Researcher: The target is restriction endonuclease subunit S from Pseudomonadota: MKFGDVVRLSKARCADPLAEGYERFVGLEHLEPGDLRIRSWGNVADGVTFTSVFKPGQVLFGKRRAYQRKVAVADFTGVCSGDIYVLESQDASALLPGLLPFICQTDAFFEHAVGTSAGSLSPRTNWKSLADFEFALPPMEVNAMFCGVFRVNLLTSPTLSAAF

The starting binder is: SDLVLRGLRTFKKDLKIMIDQIDAGVPMSEAFMLERIEAVEELVGEFEKVLAKGASEETRKEFEEVQKVAKEFLEKQRKAVAEYRRRAANQ

Folding the sequences together gives this model.
């Protein structure tokens, strides 16, 4: 199947993050390679020009210099850099939302993103190329396993520990 | 496969983070601690099912390491639940 058949690029935006009540912003510097959690952010009140909106459960993929392998899953609402794609499953019956971040972490996905990037000094992926990425869904047992991996990962969150 | 091994490595890293949080005394509700225990126990079971269908030597070795760290986490988290309940009973 193609990535774009089961994954949507979110185009949610806001004109004035501060006026619309957003508190946190995420740039590429806040995404840690190999870590699906977003553990640092900027404060919108300090000033930001970011206008892309993200919400809990969405995947933030760094589209600039894809070889840096920056991908994370949000557990809060905020605004992010235009150098970040906000991704989500189109249909949970076709692609479990908990599986999406792990597909984005595969060597095959990053090799495709790097190999289809434009520009030499600061290469950028594009959505049409990412949407053309072909992959096979893993067996059902692997899906359940990855849902479990994602659940445990969420339970490492200090912000979630207070909510229980 | 590459996905299974990545899942194991993620799980091991997260187990170590959770152990460090317990050791540092991070405040947790009883419900949150019980949710952690359940999630870890279930995930070990899911990996057992996946590996039973065949796995590389590297993946089997990584799972053995994960099982050791999971046992350490479960022991510490269960002890933290027991201590929480003891303190609640004394209020």

Modeller: Each variant's structure and change in binding are computed predictions, not measurements.

Researcher: In binder helix 1, Gly7 grazes target Phe146 and Val149; in helix 2, Leu43 rests against target Met145, Gly148, Val149 and Val152. Can a mutant with G7A and L43N out-bind the start, our reference?

Modeller: Yes, it is predicted to, and it becomes the reference. Ala7 meets target Met145 and Phe146, while Asn43 keeps Gly148 and Val149 and hydrogen-bonds to the Val149 backbone. The added methyl or the new bond may help, but their effects cannot be separated.

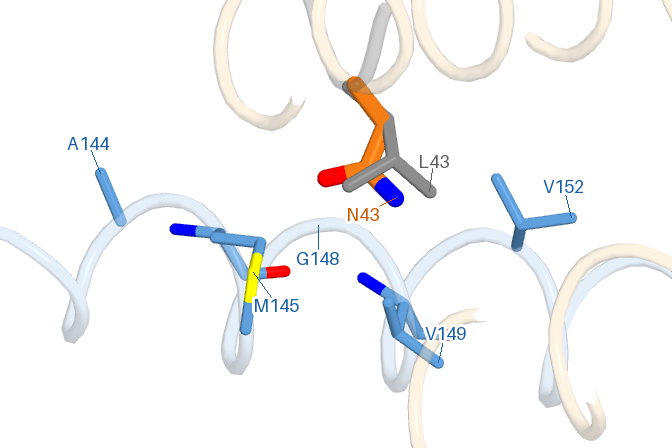
L43N beside target Met145, Gly148, Val149 and Val152, with the old side chain gray, the new one orange and target residues blue. Only one of the repeated predictions is pictured each time, with dashes for its possible hydrogen bonds; only those that persist from model to model count as bonds in the text.

Researcher: Binder Phe11, in helix 1, lies against target Val149 and Val152. What affinity change is expected from F11G?

Modeller: A predicted decrease, so Phe11 stays. Glycine only brushes Val149, and binder Met18 loses target Val152. Removing the ring probably leaves this hydrophobic patch poorly covered.

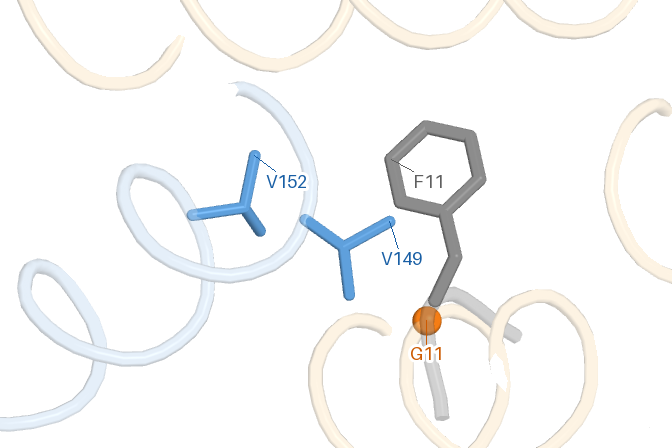
F11G beside target Val149 and Val152.

Researcher: Binder Leu3, early in helix 1, nestles among target Phe102, Ile103, Thr106, Pro138 and Phe146. How does L3F affect binding strength?

Modeller: Predicted strength is essentially unaffected, and Leu3 stays. Phenylalanine retains only Pro138 and Phe146; its broader surface may offset the lost contacts.

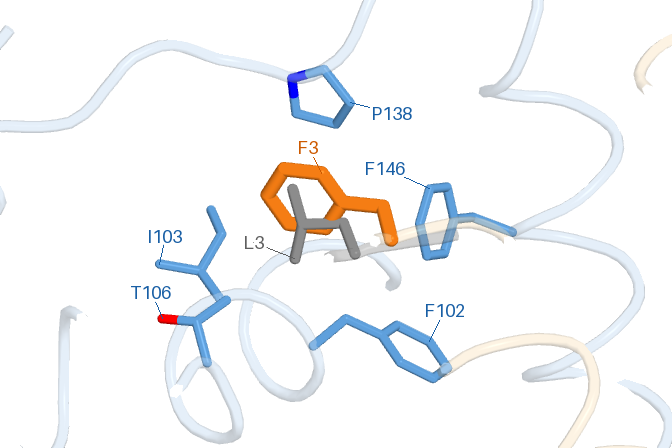
L3F among target Phe102, Ile103, Thr106, Pro138 and Phe146.

Researcher: In binder helix 2, Phe32 touches target Leu155, Leu160 and Ser161, and Ala39 touches target Arg151. Should F32M with A39P bind worse?

Modeller: No, it is modelled about level with the reference, and neither edit is kept. Met32 shifts to target Pro158, and Pro39 touches Arg151 and Leu155. Binder Glu35 and Glu38 lose their salt bridges to Arg151, and proline usually strains helices, so the tie has no clear explanation.

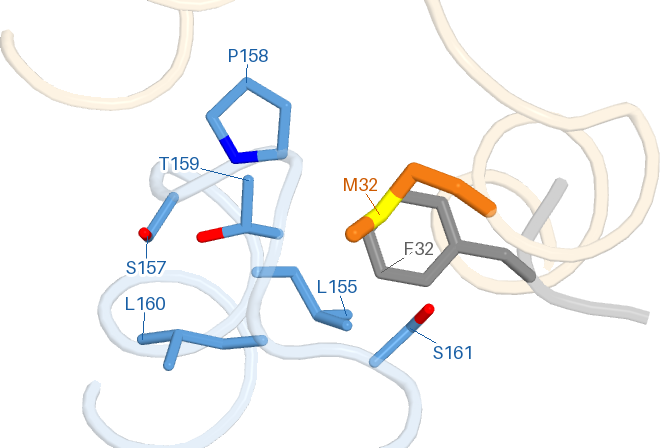
F32M near target Leu155, Pro158, Leu160 and Ser161.

Researcher: Binder Glu42, in helix 2, also forms a salt bridge with target Arg151. Any binding penalty from E42Q?

Modeller: None predicted, and no bonus either, so Glu42 stays. Glutamine hydrogen-bonds to Arg151, which may suffice with other glutamates nearby.

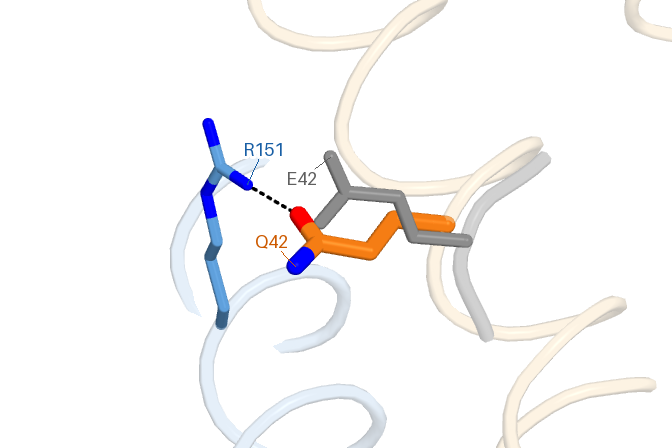
E42Q beside target Arg151.

Researcher: Back at binder Phe32, against target Leu155, Leu160 and Ser161, can F32Y out-bind the reference?

Modeller: No, the prediction is a tie, and Phe32 remains. Tyrosine keeps Leu155 and Ser161, loses Leu160 and hydrogen-bonds to the Leu155 backbone. This position seems to tolerate different large side chains.

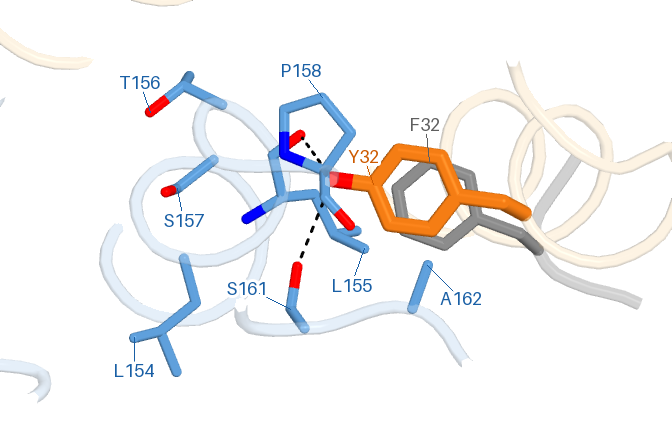
F32Y near target Leu155 and Ser161.

Researcher: Binder Phe11 covers target Val149 and Val152. One helical turn along, Asp14 touches target Asn153 and Thr156, hydrogen-bonding to the former. What is the expected affinity change for F11H with D14N?

Modeller: A computed decrease, so both are dropped. His11 and Asn14 preserve those contacts, though binder Val40 loses target Val152 and binder Asn43 no longer packs against Val149. A more polar ring or the missing charge could be responsible.

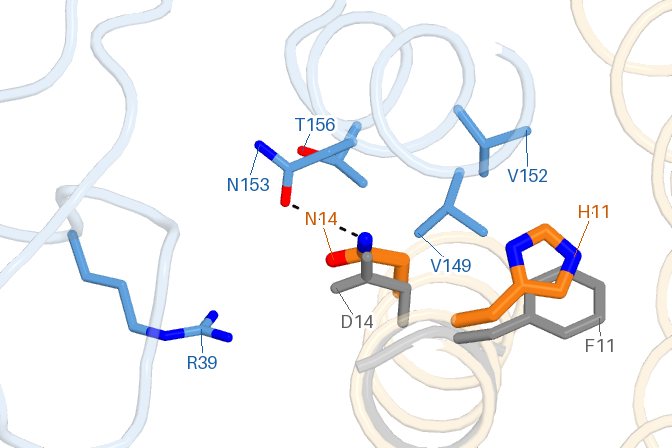
F11H and D14N near target Val149, Val152, Asn153 and Thr156.

Researcher: In a binder loop, Val26 skims target Ser161 and Ser29 touches target Phe164. What do V26H and S29V together do to binding strength?

Modeller: It stays about the same in the prediction, and neither is kept. His26 has no stable target contact, while Val29 still touches Phe164. These side chains probably contribute little.

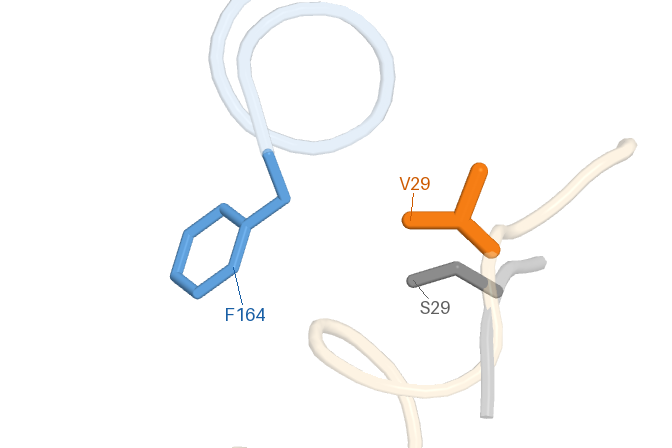
S29V beside target Phe164.

Researcher: D14G alone removes the binder side chain that meets target Asn153 and Thr156. Should this mutant bind worse?

Modeller: Yes, it is predicted to be worse than the reference, and is discarded. Gly14 loses the Asn153 hydrogen bond and scarcely reaches Thr156. The lost polar contact probably matters, and glycine may also loosen the helix.

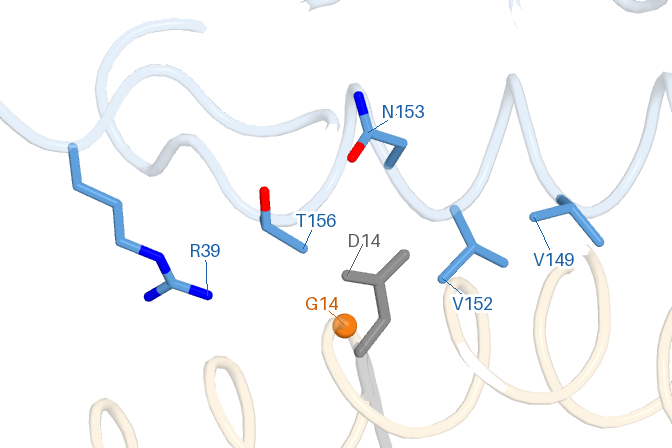
D14G near target Arg39, Asn153 and Thr156.

Researcher: At the start of binder helix 1, Asp2 sits near the like-charged target Asp107, and Val4 touches target Met145. Any penalty from D2Y with V4E?

Modeller: Yes, a predicted binding penalty, so neither goes forward. Tyr2 touches target Thr106, and Glu4 still meets Met145. A charge beside hydrophobic methionine might outweigh the relieved repulsion, but either edit could be at fault.

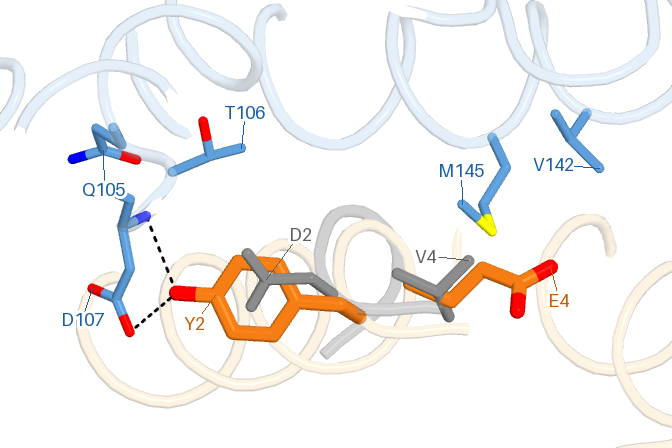
D2Y and V4E near target Thr106, Asp107 and Met145.

Researcher: D14Q puts a longer, neutral side chain where binder Asp14 meets target Asn153 and Thr156. Can it out-bind the reference?

Modeller: No, it falls short in the prediction, so Asp14 stays. Gln14 keeps those partners, reaches target Val152 and hydrogen-bonds to the target Val149 backbone, but binder Phe11, Arg36 and Val40 each lose some packing. Every mutant replacing Asp14 fares worse, suggesting that a short, negative side chain suits this spot.

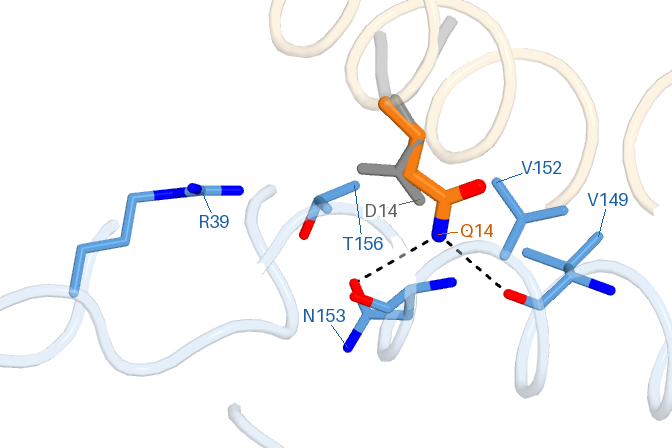
D14Q near target Val149, Val152, Asn153 and Thr156.

Researcher: Binder Val50, late in helix 2, leans on target Val142 and Met145. What affinity change should we expect from V50S?

Modeller: None to speak of is predicted, and Val50 stays. Serine hardly reaches either residue, so this packing may be dispensable, or offset by new contacts elsewhere, such as binder Thr10 hydrogen-bonding to target Gln105.

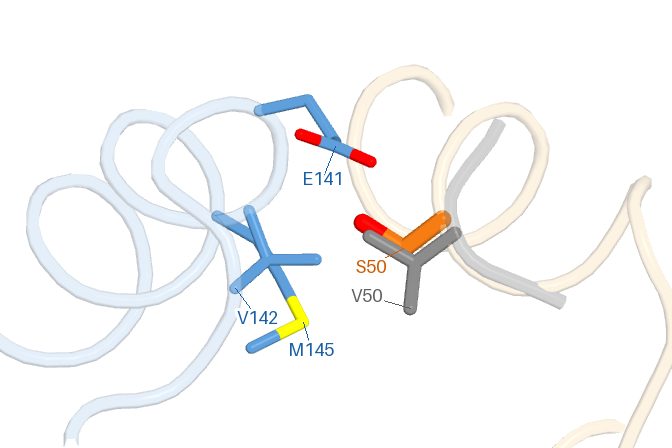
V50S near target Val142 and Met145.

Researcher: Binder Arg6, in helix 1, touches target Gln105 and Thr106, hydrogen-bonds to the Gln105 backbone and forms a salt bridge with target Asp107, while lying near target Arg69. What is the impact of R6L?

Modeller: Predicted binding strength increases, making this mutant the reference. Leu6 still rests on Gln105 and Thr106, without the hydrogen bond or salt bridge. Removing a long, positive side chain near Arg69 probably outweighs those losses.

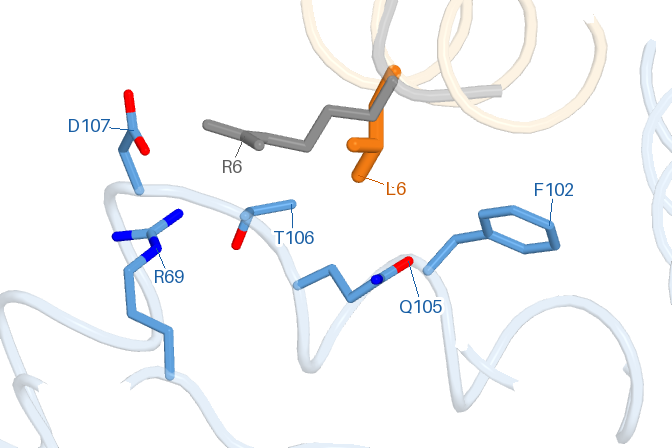
R6L near target Arg69, Gln105, Thr106 and Asp107.

Researcher: Binder Lys13, in helix 1, hydrogen-bonds to the backbone of Gly34 in a target loop. Should K13H bind worse?

Modeller: No, it is expected to bind better, and His13 joins the reference. It gives up that bond and lies against target Asp35. A compact ring may fit this loop better than flexible lysine.

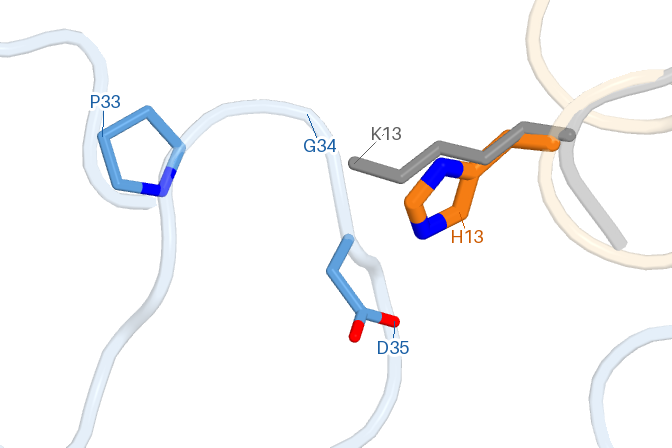
K13H beside target Pro33, Gly34 and Asp35.

Researcher: Binder Leu6 now rests on target Gln105 and Thr106. Any binding penalty from L6A?

Modeller: None; the prediction is a bonus, and the edit is kept. Ala6 holds both contacts, while binder Asp2, Leu3 and Ala7 gain packing against target Thr106, Ile103 and Phe102, respectively. A smaller side chain plausibly lets helix 1 settle closer.

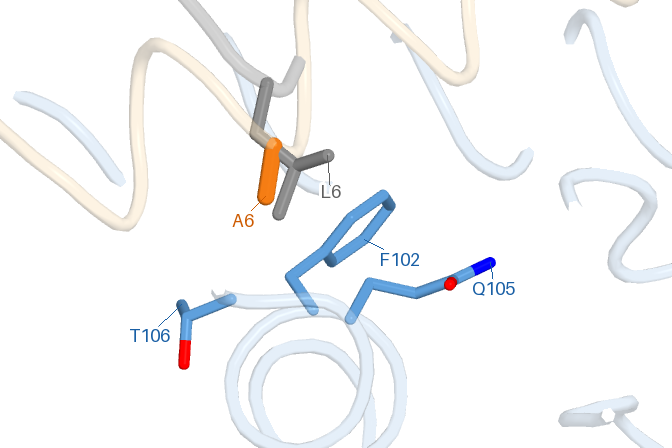
L6A near target Phe102, Gln105 and Thr106.

Researcher: Which design is best overall?

Modeller: The one carrying G7A, L43N, K13H and, by way of leucine, R6A. It is predicted to bind far better than the start, with a confidently modelled interface: SDLVLAALRTFKHDLKIMIDQIDAGVPMSEAFMLERIEAVEENVGEFEKVLAKGASEETRKEFEEVQKVAKEFLEKQRKAVAEYRRRAANQ

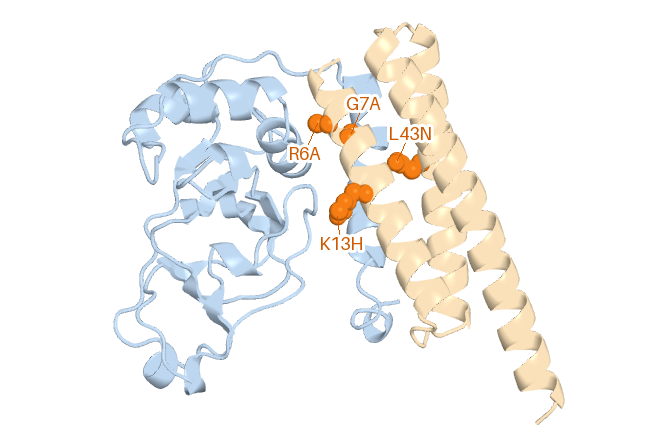
The final complex, with the target pale blue, the binder pale orange and side chains that differ from the start as orange spheres.

Researcher: What does this target want from a binder?

Modeller: The predictions favor a close-fitting helix 1. That means a small, uncharged residue at binder position 6 against target Gln105 and Thr106, a hydrophobic ring at 11 over target Val149 and Val152, histidine at 13 beside target Gly34 and Asp35, and aspartate at 14 bonded to target Asn153. Binder Ala7 and Asn43 are favored as a pair, meeting the target helix from Met145 to Val149.

Binder positions 3, 26, 29, 32, 39, 42 and 50 tolerate the substitutions tried, without gain. The predictions argue against a long, positive side chain at 6, removing the ring at 11, replacing Asp14 with glycine or glutamine, and the combinations F11H with D14N and D2Y with V4E.